Tuning a nanobody against a DUF3310 domain-containing protein

The target is a DUF3310 domain-containing protein, possibly just one domain of it. The site is a largely helical surface with an adjoining loop, mixing hydrophobic and polar side chains. All structures and effects on binding described here come from computation, not experiment.

Target sequence: MSVDLVNNPPHYSAFGFESLELLEKVFNLMPEKNMIFYIGNALKYSIRSKFKGNEIQDLKKIEFYIKRCSKLISEDFKIFESKEIMCYLTKISEKDFKLFLLINDIIHFALNPSQRNYNAVENHIKKYIRERI

The binder is a 116-residue nanobody, with this starting sequence: QVQLVESGGGLVQPRGSLRLSCAASGFISSIYAMSWYRQAPGKEREMVSTIFLPSGSTNYSDSVKGRFTISRDNAKNTVYLHMNSLKPEDTAVYYCNAWSLSFRPWGQGTQVTVSS

Here is the predicted structure of the unmutated complex.
């Protein structure tokens, strides 16, 4: 039993891709660069929540990082297309559809920062947590 | 922008069937998934079914699994919800929603009423 730690390192993602690949695509498109750290952590904990440790704790971290974005919203709007992001979202949906819905809302907010989209994510995280207690 | 128009709602007997249609127009190349939601009086809007355009993968809420089927006609840019074995609790306004990175457009809804 050996793992190729140089060429094929172990992944935390159960979805058949490196989470960093998705994050880098999202970061490149984000209109609010000052949100990258918070969005990156929210997505990281979303992706890993399925297979490591305390799911509720990871979900609470997502909520924490999303709340840090609340004062950074610029209401900037652009039209985005990315077949790569769509492909990654599809892979997540095939393994865990409810998690896909949450990750999709986070990405949608990251790419379209607005109070409306912030509220949608915040409410979704609370609902998602409530359903797992 | 993307515009969604639902049709096919109506009054139906229990155990009956209906087919809802959602026609998409406008900037449809940005859409990667389409969903049906429903909202009964006094209740929160809930997801019913979703179809992903790249893979054709589908998902269903537990309340409709085995009874409803979502499908797409790519040539017509139309998504269908085939509803079978209808129950009074399926009575709701059914909404079409599209998923894109930039937009989350909704249709105006179509009423489905299953008589008790």
């Amino acid at each position: 039993m050996s793992v190729d730690l140089v060429n094929n390192p172990p992944h935390y993602s159960a979805f058949g891709f490196e989470s960093l690949e998705l994050l880098e695509k999202v970061f490149n498109l984000m209109p609010e660069k000052n949100m990258i750290f918070y969005i990156g952590n929210a997505l990281k904990y979303s992706i890993r929540s399925k297979f490591k440790g305390n799911e509720i704790q990871d979900l609470k971290k997502i909520e924490f990082y999303i709340k840090r974005c609340s004062k950074l919203i610029s209401e900037d709007f652009k039209i985005f297309e990315s077949k790569e992001i769509m492909c990654y979202l599809t892979k997540i949906s095939e393994k865990d559809f409810k998690l896909f819905l949450l990750i999709n809302d986070i990405i949608h907010f990251a790419l379209n920062p607005s109070q409306r989209n912030y509220n949608a994510v915040e409410n979704h995280i609370k609902k998602y947590i409530r359903e797992r207690i | 922008q993307v515009q969604l128009v639902e049709s096919g709602g109506g009054l139906v007997q229990p155990r009956g069937s209906l087919r809802l249609s959602c026609a998409a127009s406008g900037f449809i190349s940005s859409i990667y998934a389409m969903s049906w939601y429903r909202q009964a009086p006094g209740k929160e809007r809930e997801m019913v079914s979703t179809i992903f355009l790249p893979s054709g993968s589908t998902n269903y809420s537990d309340s409709v699994k085995g009874r409803f089927t979502i499908s797409r006609d790519n040539a017509k840019n139309t998504v269908y919800l085939h509803m079978n074995s209808l129950k009074p609790e399926d009575t709701a306004v059914y909404y079409c929603n599209a998923w894109s990175l930039s937009f989350r457009p909704w249709g105006q809804g179509t009423q489905v009423t299953v008589s008790s």

Residues are numbered sequentially along each chain, not by an antibody scheme. Each mutant is built on the running best and compared with it.

Mutant 1. Does F52L/S102P/F103M favour or disfavour binding? Result: It is predicted to disfavour binding and is set aside. In the starting binder, CDR2's Phe52 rests against target Ser93, Phe97 and Phe100. In CDR3, Ser102 and Phe103 meet target Ile79, and Ser102 hydrogen-bonds to the backbone of target Phe80. The mutant has no reliable modelled placement. Losing two aromatic rings and a hydroxyl could all matter, but their effects cannot be separated.

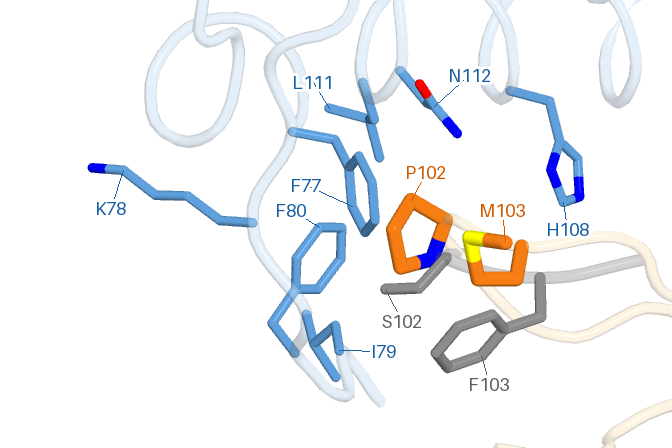
S102P/F103M near target Phe77, Ile79, Phe80 and His108, with old side chains gray, new ones orange and target residues blue. These views use one predicted model apiece and draw its polar contacts as dashes; only those that persist from model to model count as bonds in the text.

Mutant 2. How does S29Y compare with the running best? Result: Predicted binding is about the same, so the serine stays. Ser29, in CDR1, hydrogen-bonds to target Glu81, while the tyrosine finds no lasting partner. That bond appears to be worth little.

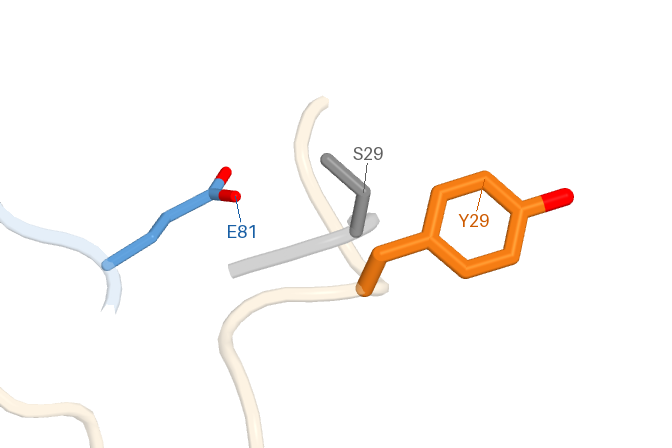
S29Y beside target Glu81.

Mutant 3. Would N59Y/L101D/R104K be preferred over the running best? Result: No, it is predicted to bind far worse and is dropped. Binder Asn59, in CDR2, originally touches target Phe97. In CDR3, Leu101 nestles among target Phe80, Glu81, Ser82, Ile85 and Leu111, and Arg104 forms a salt bridge with target Asp105. The mutant cannot be placed with confidence. Putting aspartate in a partly greasy pocket beside a glutamate is a plausible culprit, though it is not tested alone.

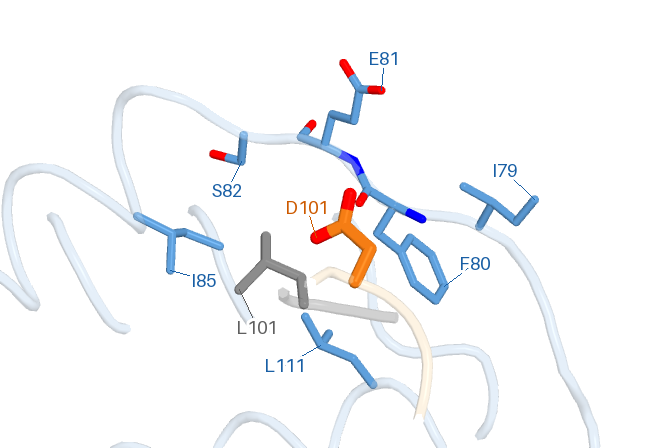
L101D, laid onto the earlier design's pose, among target Phe80, Glu81, Ile85 and Leu111.

Mutant 4. Does S100T compromise recognition of the target? Result: No, predicted recognition improves, and this becomes the running best. Either residue at this CDR3 position only grazes target His108. Binder Ser102 gains contact with target Phe77, while the Arg104 salt bridge and a backbone hydrogen bond to target Asn112 disappear. The contacts do not explain the gain, though branched threonine may steady the loop.

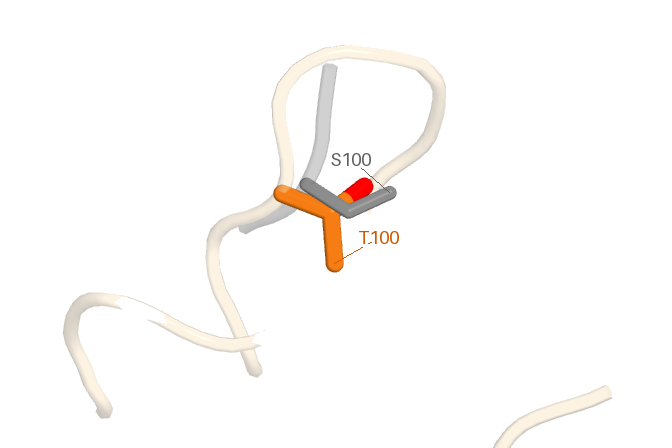
S100T, with no target residue close enough to draw.

Mutant 5. How does W99Y compare with the running best in affinity? Result: It is predicted to bind better and is carried forward. Trp99, in CDR3, lies against target Phe100, Leu101 and Asn104, and tyrosine keeps the first two. Elsewhere, framework Glu44 gains a salt bridge with target Lys127, and binder Asn59 bonds to the backbone of target Ser93. The smaller ring may let the nanobody settle more comfortably.

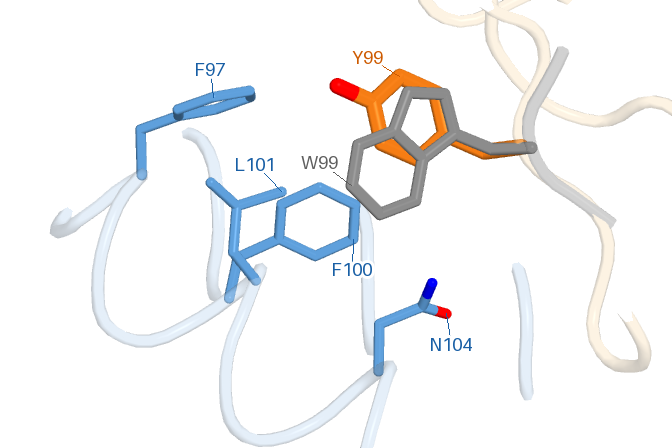
W99Y near target Phe97, Phe100, Leu101 and Asn104.

Mutant 6. Does T100S/R104A favour or disfavour binding? Result: It is predicted to disfavour binding strongly and is not kept. In the running best, binder Thr100 now makes a backbone hydrogen bond to target His108, and Arg104 leans on the same histidine. Serine and alanine only brush it, although binder Leu101 picks up a backbone bond there. Weakening two supports around His108 may explain the drop.

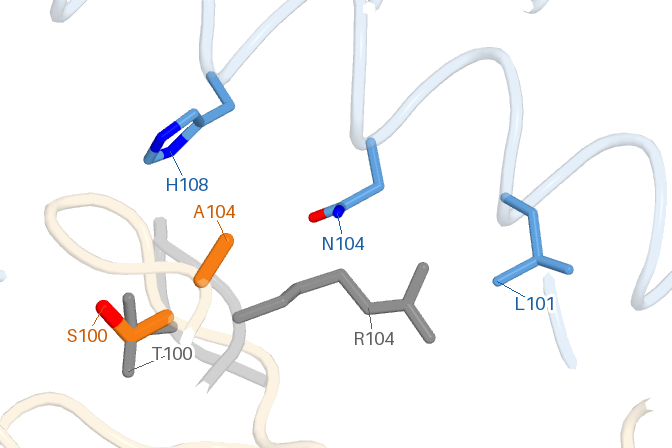
T100S/R104A near target Leu101, Asn104 and His108.

Mutant 7. How does Y99W/R104I fare against the running best? Result: It is predicted to perform far worse, so both changes are dropped. Binder Trp99 trades target Phe100 for Asn104, and Ile104 still contacts target His108. Hydrogen bonds to target Glu81 and Ser93 vanish. Undoing the favourable W99Y probably contributes, leaving isoleucine's share unclear.

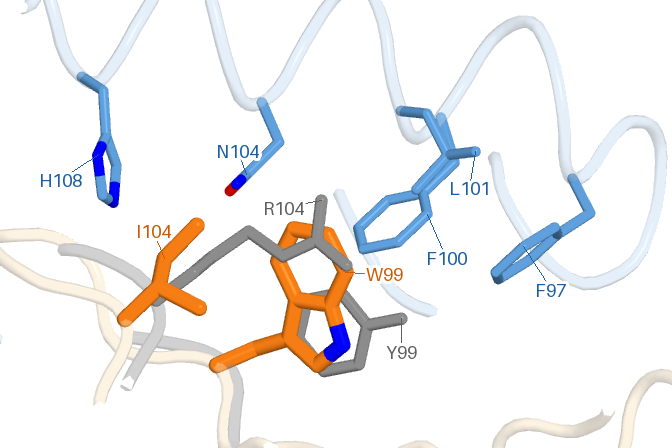
Y99W/R104I near target Phe100, Leu101, Asn104 and His108.

Mutant 8. Would F52L be preferred over the running best? Result: No, the running best is predicted to bind better and stays. Binder Phe52 spans target Thr90, Ser93 and Phe100, whereas leucine reaches only Ser93. Polar links to target Glu81, Glu94 and Lys127 also go, despite some new CDR3 contacts. This patch seems to need a broad ring, not just any hydrophobic group.

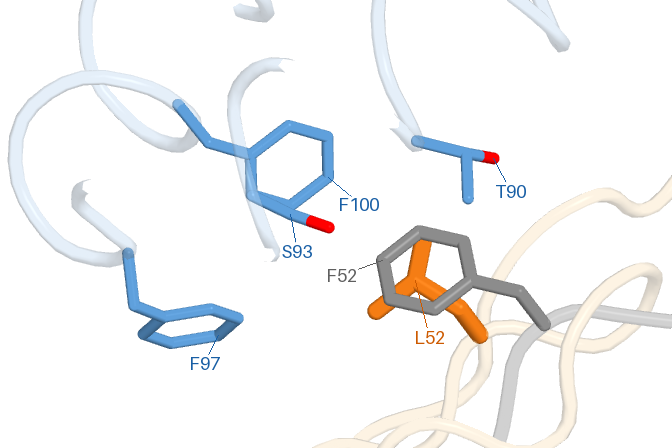
F52L near target Thr90, Ser93, Phe97 and Phe100.

Mutant 9. Does F52P compromise recognition? Result: Yes, predicted recognition suffers badly, and Phe52 is retained. Proline loses target Thr90 and Phe100 and scarcely reaches Ser93. Binder contacts with target Ile79, Glu81 and Glu94 also lapse. Proline probably covers even less of the patch than leucine, and it may distort CDR2 too.

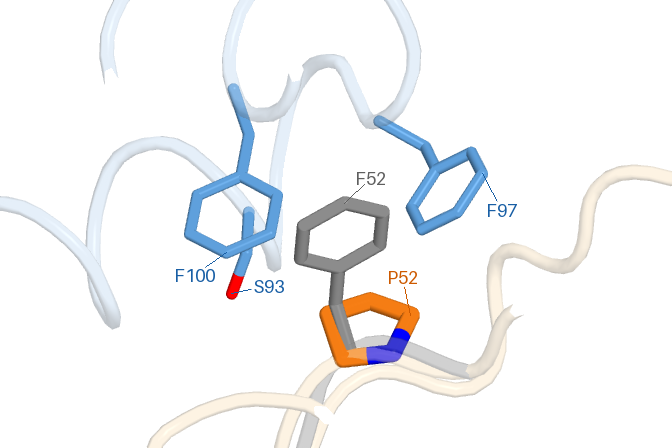
F52P, with the old binder laid onto the new pose, near target Ser93, Phe97 and Phe100.

Mutant 10. How does L101M compare with the running best in affinity? Result: It falls far short in the prediction and is discarded. Binder Leu101 fits against target Phe80, Glu81, Ser82, Ile85 and Met86. Methionine gives up Ser82 and Met86, gaining Leu111 and a backbone bond to His108, while binder Phe52 loses target Thr90. Both side chains are hydrophobic, so the pocket seems to favour leucine's compact, branched shape.

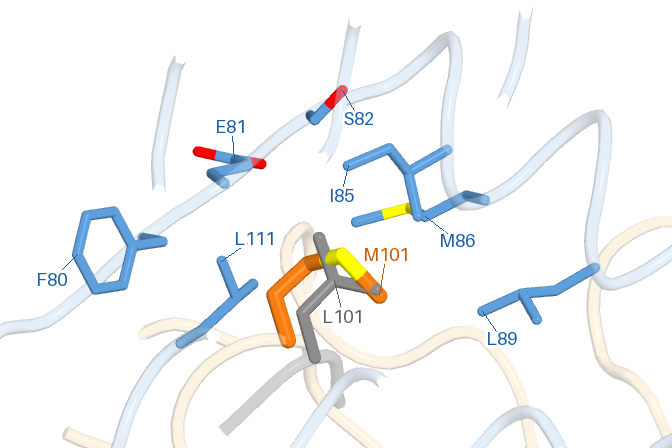
L101M among target Phe80, Glu81, Ser82, Ile85, Met86 and Leu111.

Mutant 11. Does T100S/S102A/R104M favour or disfavour binding? Result: It is predicted to disfavour binding heavily, and nothing is carried forward. Binder Ser102 hydrogen-bonds to the backbone of target Lys78 and Phe80. Alanine, lacking a hydroxyl, loses both bonds and the Phe77 contact, keeping only Ile79. Binder Ser100 loses the bond to target His108, and Met104 merely skims target Asn104 and Asp105. Any of the three could contribute.

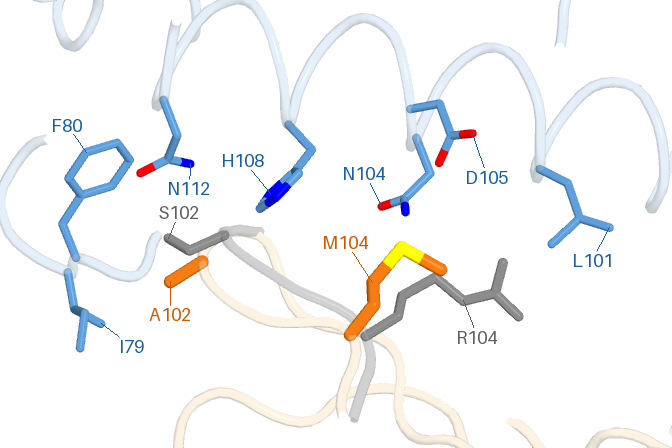
S102A/R104M near target Ile79, Phe80, Asn104, Asp105 and His108.

Mutant 12. How does N59T measure up to the running best? Result: Predicted binding is roughly equal, so Asn59 stays. The asparagine bonds to the backbone of target Ser93, while the shorter threonine makes no consistent contact. This bond looks dispensable.

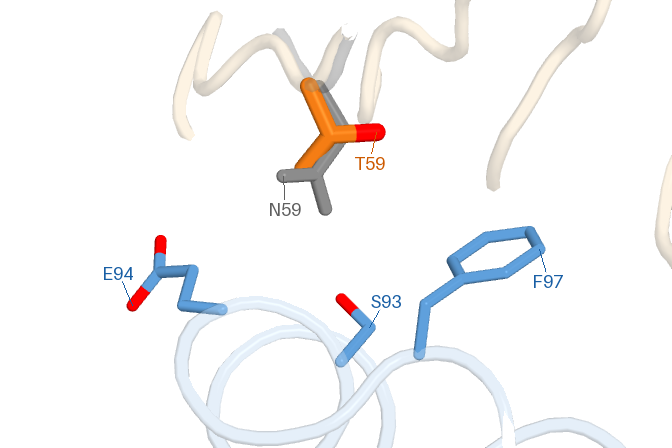
N59T near target Ser93, Glu94 and Phe97.

Mutant 13. Would P54L/F103Y be preferred over the running best? Result: Yes, it is predicted to bind better and takes over. In CDR2, Pro54 has no steady partner, whereas leucine lightly touches target Lys83, Met86 and Cys87. In CDR3, Tyr103 keeps phenylalanine's contacts with target Phe77 and Ile79 and adds a hydrogen bond to His108 through its backbone, not its new hydroxyl. Either change could account for the gain.

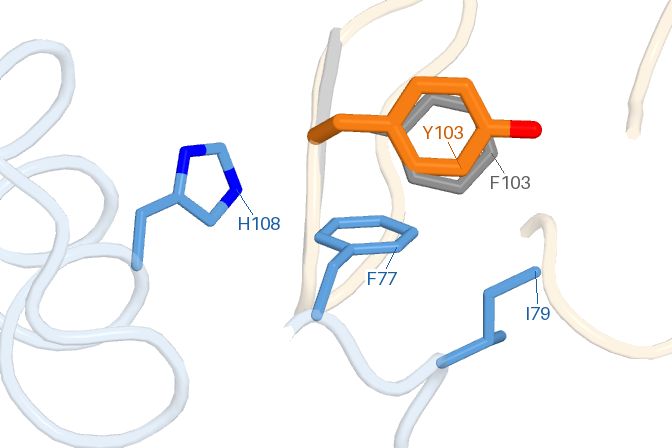
F103Y near target Phe77, Ile79 and His108.

Mutant 14. Does Y32F/A33G/S55T compromise recognition? Result: No, predicted recognition improves, and all three changes are kept. In CDR1, Phe32 still sits against target Met86, Leu89 and Phe100, though tyrosine's hydrogen bond to Asn104 is gone. Position 33 has no steady contact either way. In CDR2, Thr55 turns serine's glancing contacts into packing against target Thr90 and a hydrogen bond to Glu94. Binder Leu54 also settles onto target Met86, and binder Thr100's backbone now bonds to target Asn104. The fit seems snugger, but no single change can claim the credit.

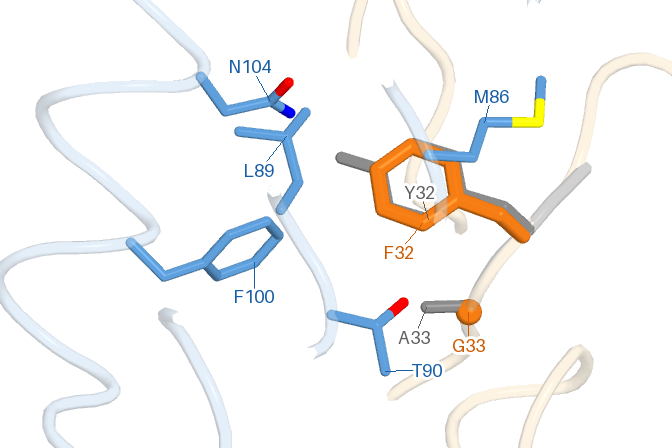
Y32F/A33G near target Met86, Leu89, Thr90, Phe100 and Asn104.

Mutant 15. How does S29F compare with the running best in affinity? Result: The two are closely matched in the prediction, so Ser29 remains. Phenylalanine swaps the hydrogen bond to target Glu81 for faint contact with Glu81 and Met86. As with tyrosine, a ring here seems to add little.

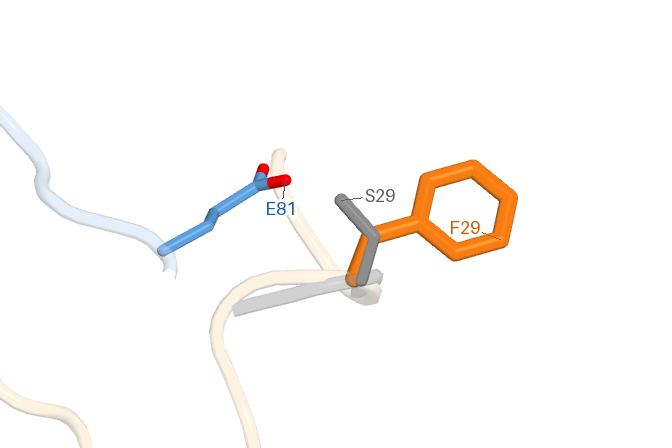
S29F beside target Glu81.

The overall best is mutant 14, which carries Y32F/A33G/P54L/S55T/W99Y/S100T/F103Y. It has a confidently modelled interface and is predicted to bind far better than the starting nanobody.

Final sequence: QVQLVESGGGLVQPRGSLRLSCAASGFISSIFGMSWYRQAPGKEREMVSTIFLLTGSTNYSDSVKGRFTISRDNAKNTVYLHMNSLKPEDTAVYYCNAYTLSYRPWGQGTQVTVSS

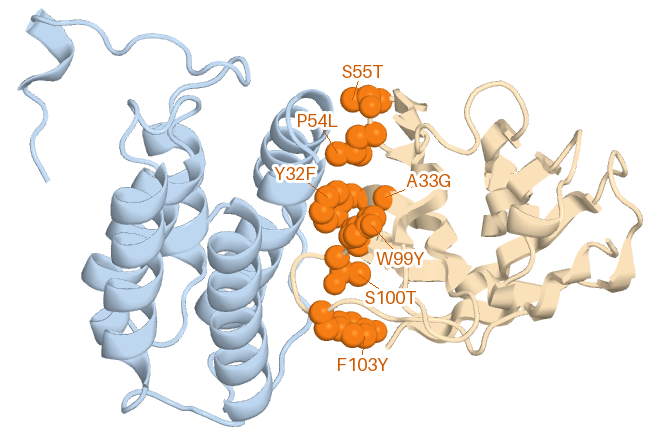
The final complex, with the target pale blue, the binder pale orange and side chains that differ from the start as orange spheres.

What does this target want from a binder? The predictions favour aromatic rings at binder positions 32, 52 and 99, around target Phe100 and its helical neighbours. Single changes support phenylalanine at 52 and tyrosine over tryptophan at 99. They also support threonine at binder position 100 and leucine at 101, the latter filling the pocket by target Phe80 and Ile85.

With less certainty, since these positions only change in combination, the predictions favour Ser102 for bonding to the target loop's backbone, Tyr103 against target Phe77 and Arg104 against target His108. The same caveat applies to Phe32, Gly33, and the CDR2 pair Leu54 and Thr55, which reach target Met86, Thr90 and Glu94.

Binder positions 29 and 59 look tolerant. The predictions argue against shrinking Phe52, replacing the binder's Leu101 with methionine or probably an acid, and combinations that remove Ser102 or Arg104.